Biochemist: The target is a CopG family transcriptional regulator from Azospirillum, with this sequence: MIRRDDIPDDLGHTLAVVMSAKLDAYKAQYRAMVASRLVEIRDGYEPGSPEHKVLDAVLRRIGAAPRNPEA

The starting minibinder is: MEKSFEEEFEEVADELGLSDDQRKELRKIMEKIAKEYGGHASPSFLIDLLQLVKDILEEAKRREPDGGFSYEDAFYYLLDVLKDILAVLIEMAQ

Structure prediction before any mutation:
């Protein structure tokens, strides 16, 4: 007896959409981890120092664009 | 005395297993940051940035088997962050 192993055409497309959304979520996680590490580094420097000012400004830039999933 | 930035860079690059192209890219941006940061600034800031790169890429290696954020993607995101740092340093000099 021969059995058919057919997969609906829609399933392949649905899986691709799910995988794309998962990749976007992983990007958000790494961005959050980098921001957390930058806060830790910044807080090790005295307020008003060049290092503190630079990292504070960079954190604002990153925080201002966390929902820009496009390249 | 204290470990130089160049010594720390090579140690981090070796521990991470960066390719020759990745080392060139990272060294180039770190050298530009060092030039703009210049003056009496302590090398600890540059070493802190290297430690950021190391910590994130080590986490990316741990997560890569799960099919998540790849090591290569994490590397280029970190380069973008370093470029933002350079841009801010240039703005502060104006």
């Amino acid at each position: 007896m021969i059995r058919r192993d057919d997969i609906p055409d829609d399933l392949g497309h649905t899986l691709a959409v799910v995988m794309s959304a998962k990749l976007d979520a992983y990007k958000a996680q790494y961005r959050a981890m980098v921001a957390s590490r930058l806060v830790e580094i910044r807080d090790g420097y005295e307020p008003g120092s060049p290092e503190h000012k630079v990292l504070d400004a960079v954190l604002r830039r990153i925080g201002a664009a966390p929902r820009n999933p496009e390249a | 005395m204290e470990k130089s930035f160049e010594e720390e860079f090579e140690e981090v690059a070796d521990e991470l297993g960066l390719s020759d192209d990745q080392r060139k890219e990272l060294r180039k941006i770190m050298e530009k940051i060092a030039k703009e940061y210049g003056g009496h600034a302590s090398p600890s800031f540059l070493i802190d940035l290297l430690q950021l790169v190391k910590d994130i890429l080590e986490e990316a290696k741990r997560r890569e088997p799960d099919g998540g954020f790849s090591y290569e993607d994490a590397f280029y995101y970190l380069l973008d962050v370093l470029k933002d740092i350079l841009a801010v340093l240039i703005e502060m000099a104006q």

Structural biologist: All the structures and effects here come from computation, and none from measurement.

Biochemist: The first step is F45->Y, in the binder's helix 3. What happens?

Structural biologist: Predicted affinity falls, so F45 stays. Either ring rests against target Y45, E51 and L55, but the mutation removes the hydrogen bonds to target Y45 from this position (a backbone bond) and from binder S44. The added hydroxyl may shift how the ring sits.

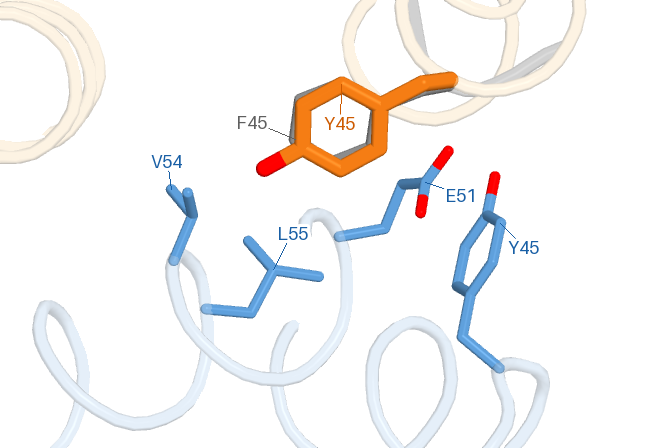
Binder F45->Y, with the old side chain gray, the new one orange, and target Y45, E51, V54 and L55 blue. These views use one predicted model apiece and draw its polar contacts as dashes; the discussion ignores those that don't recur across predictions.

Biochemist: What about A87->E, in helix 4?

Structural biologist: Predicted affinity holds steady. Alanine only grazes target R61, whereas glutamate forms a salt bridge with it. Exposure to water may weaken that pairing, and the mutation is dropped.

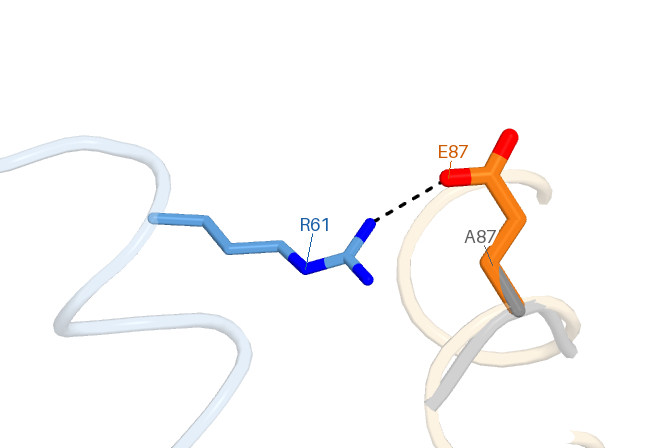
Binder A87->E beside target R61.

Biochemist: And K24->R, in helix 2?

Structural biologist: There is no real predicted change. Neither side chain keeps in contact with the target, so K24 remains.

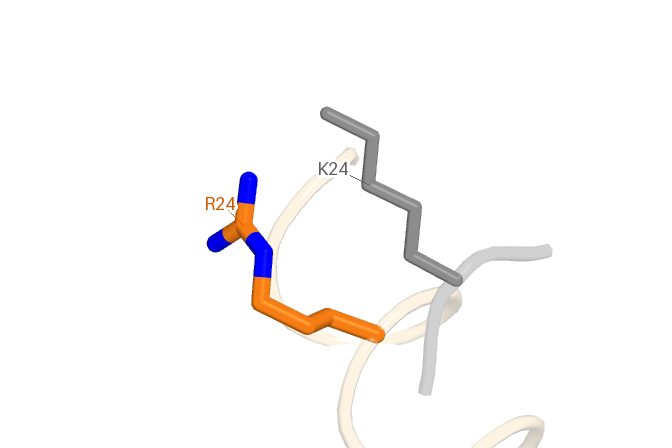
Binder K24->R, with no target residue near enough to draw.

Biochemist: How does I56->V fare in helix 3?

Structural biologist: It leaves predicted affinity about level. Valine is one carbon smaller but still meets target M33 and V34, so either branched side chain seems adequate. The working design keeps isoleucine.

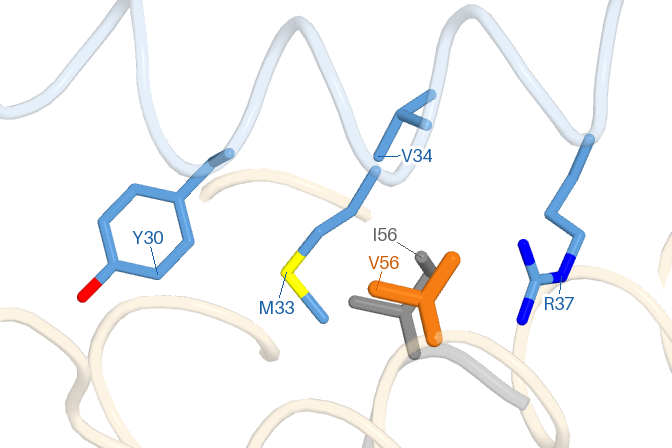
Binder I56->V with target Y30, M33, V34 and R37.

Biochemist: In the same helix, what does D48->E do?

Structural biologist: The prediction is a tie, and D48 stays. Both acids lie against target I41 and hydrogen-bond to target Y45. Binder S44 loses its bond to that tyrosine, with no evident net cost.

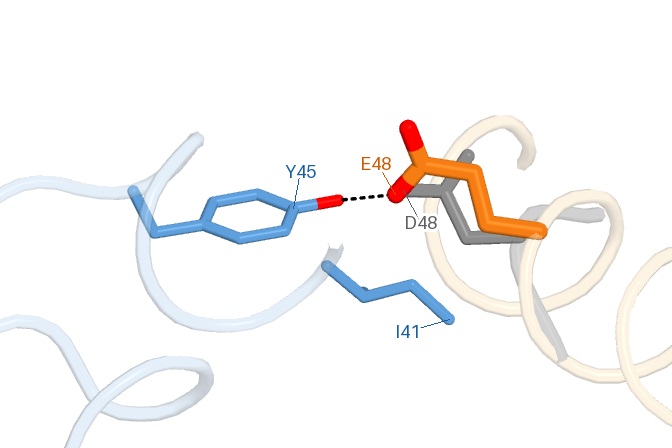
Binder D48->E near target I41 and Y45.

Biochemist: Suppose that helix 3 serine itself changes, with S44->R?

Structural biologist: Predicted affinity hardly moves, and serine is retained. Its hydrogen bond to target Y45 gives way to a glancing touch from arginine. That bond therefore looks dispensable, and is unlikely to explain the first step alone.

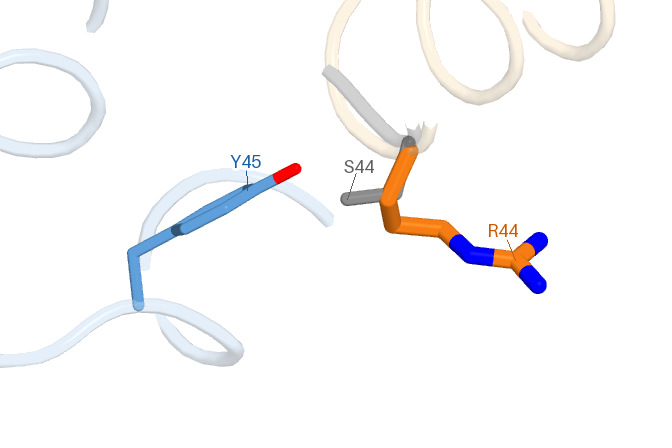
Binder S44->R next to target Y45.

Biochemist: What comes of R63->N, at the far end of helix 3?

Structural biologist: Neither a predicted gain nor a loss. Arginine hydrogen-bonds to target Q29 and asparagine to target Y30, apparently an even trade. The working design is still the starting sequence.

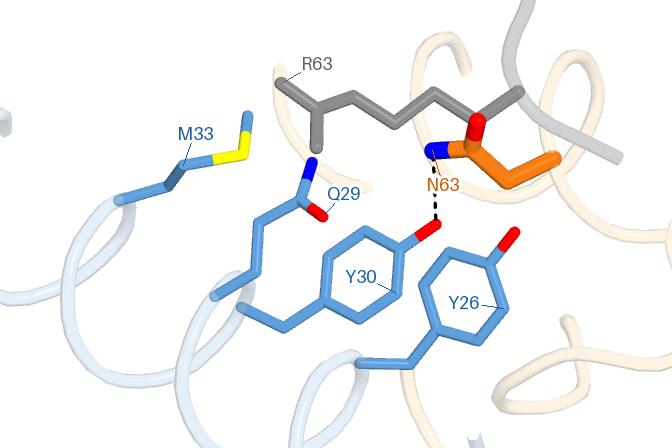
Binder R63->N with target Y26, Q29, Y30 and M33.

Biochemist: The next step is S70->I, in helix 4. What is the result?

Structural biologist: Predicted affinity rises, and I70 enters the working design. Serine has no lasting contact, while isoleucine nestles against target Y26 and Y30. Covering those rings with a nonpolar side chain plausibly supplies the gain. Nearby, binder F69 switches from target Y30 to L23, and binder D73 reaches target K27.

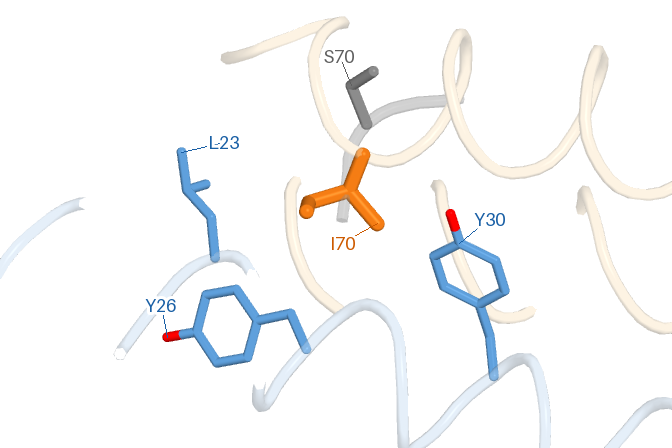
Binder S70->I beside target L23, Y26 and Y30.

Biochemist: Further along helix 4, what about L78->M?

Structural biologist: Predicted affinity is essentially unchanged. Both side chains merely brush target V34, so the more flexible methionine finds nothing new and is set aside.

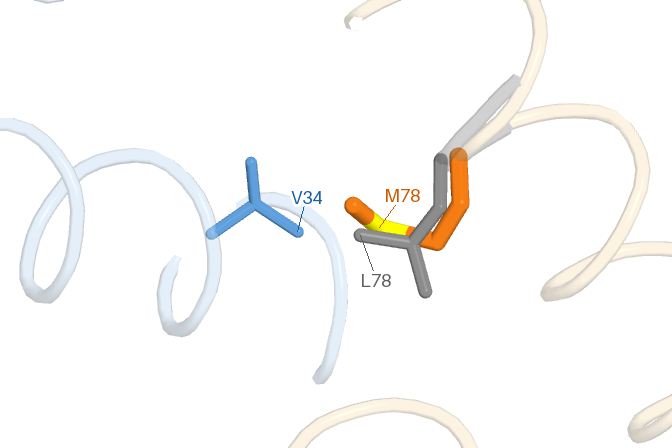
Binder L78->M near target V34.

Biochemist: How does L52->K turn out, in helix 3?

Structural biologist: It brings a predicted loss, so leucine stays. Leucine sits against target R37 and L38. Lysine keeps the R37 contact but leaves L38 for target I41 and E40, forming a salt bridge with the latter. Meanwhile, binder D55 loses its salt bridge to target R37, and binder S44 its bond to target Y45. The new charge pair probably cannot repay the disturbed packing and the broken bridge.

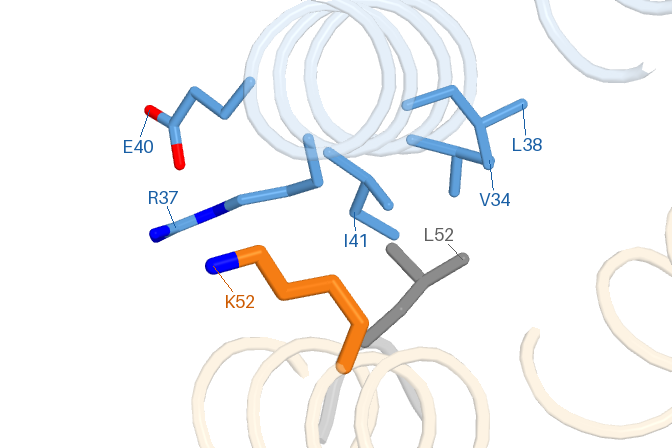
Binder L52->K among target V34, R37, L38, E40 and I41.

Biochemist: And A74->L, in helix 4?

Structural biologist: Predicted affinity stays about where it is. Both residues touch target Y30, though only alanine has a backbone hydrogen bond to it. Contacts gained elsewhere with target Y26 and V34 may offset those lost with Q29 and K27. Alanine is kept.

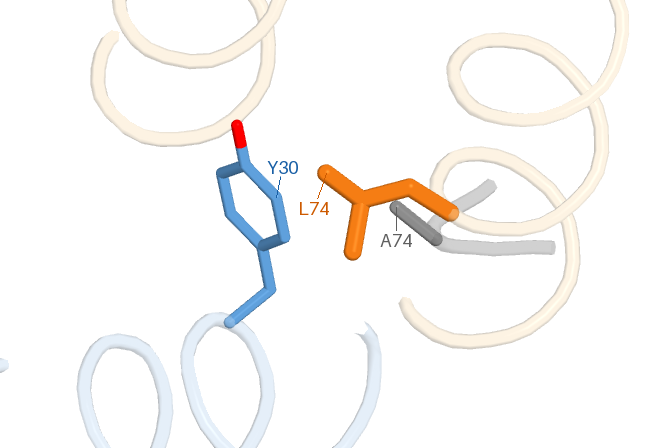
Binder A74->L next to target Y30.

Biochemist: Back in helix 3, what does D48->W give?

Structural biologist: A draw in predicted affinity, so it isn't adopted. Tryptophan keeps the contact with target I41 but gives up the hydrogen bond to target Y45. Since aspartate, glutamate and tryptophan fare alike, the charge seems unnecessary here.

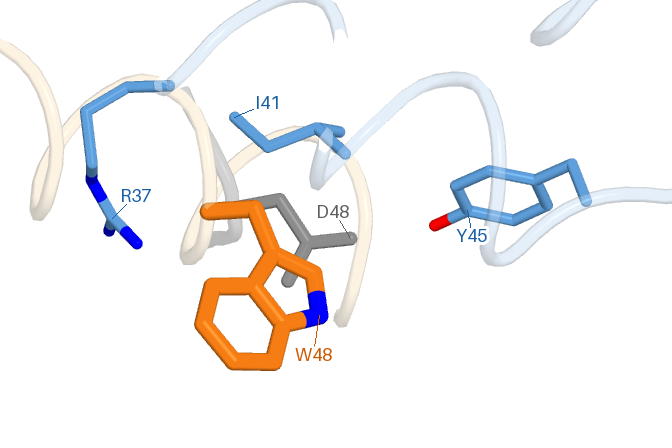
Binder D48->W with target R37, I41 and Y45.

Biochemist: What follows from F69->M, in helix 4?

Structural biologist: The mutation is predicted to be neutral, and F69 remains. Phenylalanine leans on target L23 while methionine has no stable partner, suggesting that this contact contributes little.

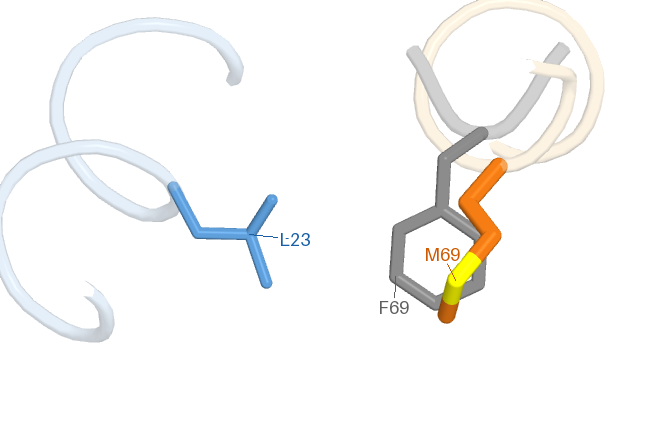
Binder F69->M near target L23.

Biochemist: How about E59->D, in helix 3?

Structural biologist: That is a predicted gain, and D59 joins I70 in the working design. Glutamate contacts only target M33. Aspartate keeps that contact and also meets target Y30, adding side-chain and backbone hydrogen bonds. Binder A60 and R63 gain hydrogen bonds to Y30 too, although binder A74 stops packing against it. With the charge unchanged, the shorter side chain probably lets this helix fit more closely around the tyrosine.

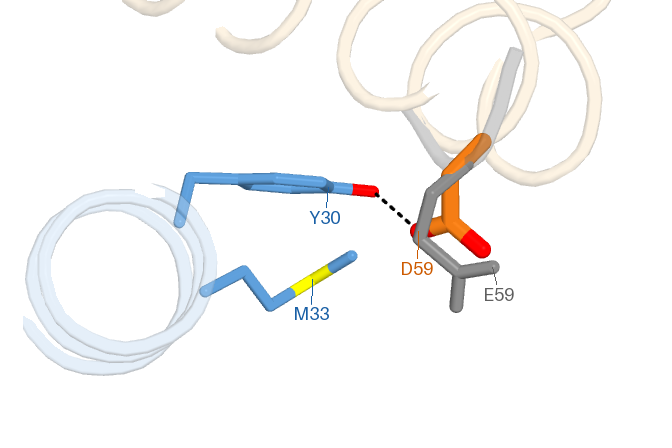
Binder E59->D beside target Y30 and M33.

Biochemist: What does S42->K do, in the loop before helix 3?

Structural biologist: It makes no appreciable difference to predicted affinity. Like serine, lysine only skims target E51, forming no salt bridge despite the opposite charges. Serine stays.

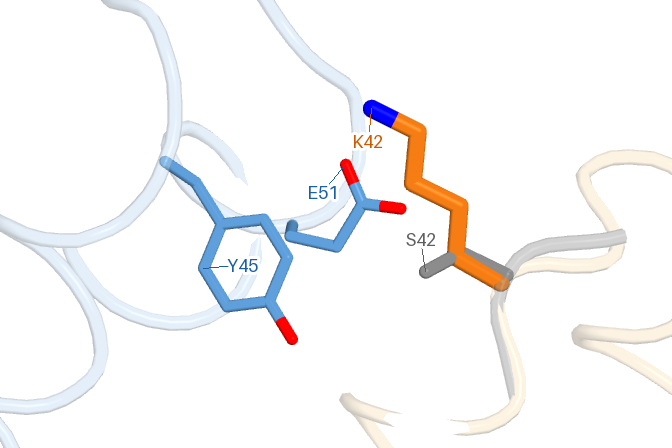
Binder S42->K with target Y45 and E51.

Biochemist: And D84->E, in helix 4?

Structural biologist: Predicted affinity is much the same, so D84 is retained. Either acid lies against target V58 and forms a salt bridge with target R61, whose flexibility may accommodate both lengths.

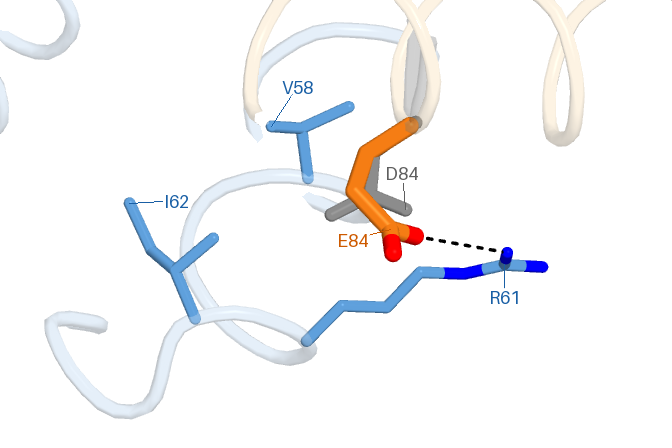
Binder D84->E near target V58, R61 and I62.

Biochemist: Which design comes out best overall?

Structural biologist: The one carrying S70->I and E59->D. Its predicted affinity exceeds that of the start, and its interface is modelled with moderate confidence. Its sequence is: MEKSFEEEFEEVADELGLSDDQRKELRKIMEKIAKEYGGHASPSFLIDLLQLVKDILEDAKRREPDGGFIYEDAFYYLLDVLKDILAVLIEMAQ

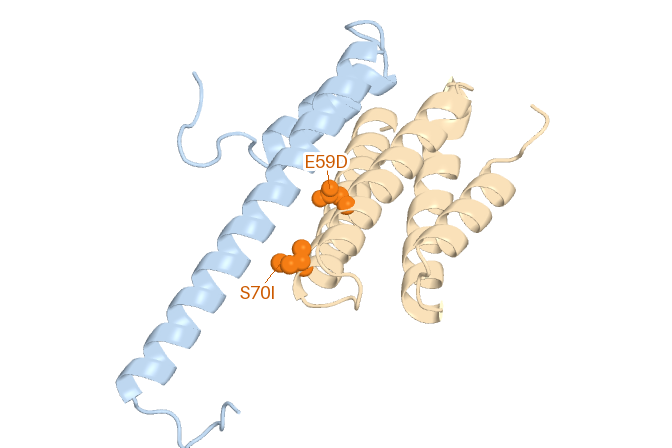
The final complex, with the target pale blue, the binder pale orange, and the side chains from S70->I and E59->D as orange spheres.

Biochemist: So what does this target want from a binder?

Structural biologist: The predictions favor nonpolar side chains from helices 3 and 4 laid along the target's helices. Binder F45 meets target Y45 and L55, binder L52 meets target R37 and L38, and binder I56 covers target M33 and V34. Binder Y77, V81, I85, V88, L89 and M92 extend that surface over target V34, V54, V58 and I62, though no step tests them. Salt bridges join binder D55, D73 and D84 to target R37, R31 and R61, respectively.

Both predicted gains center on target Y30, which appears to suit a branched nonpolar side chain at binder position 70 and a short hydrogen-bonding acid at 59. Binder positions 44, 48, 63 and 69 tolerate the alternatives tried, and an extra salt bridge from position 87 offers no predicted benefit. The predictions argue against adding a hydroxyl to binder F45, and against replacing binder L52 with lysine, even though that charge finds a partner.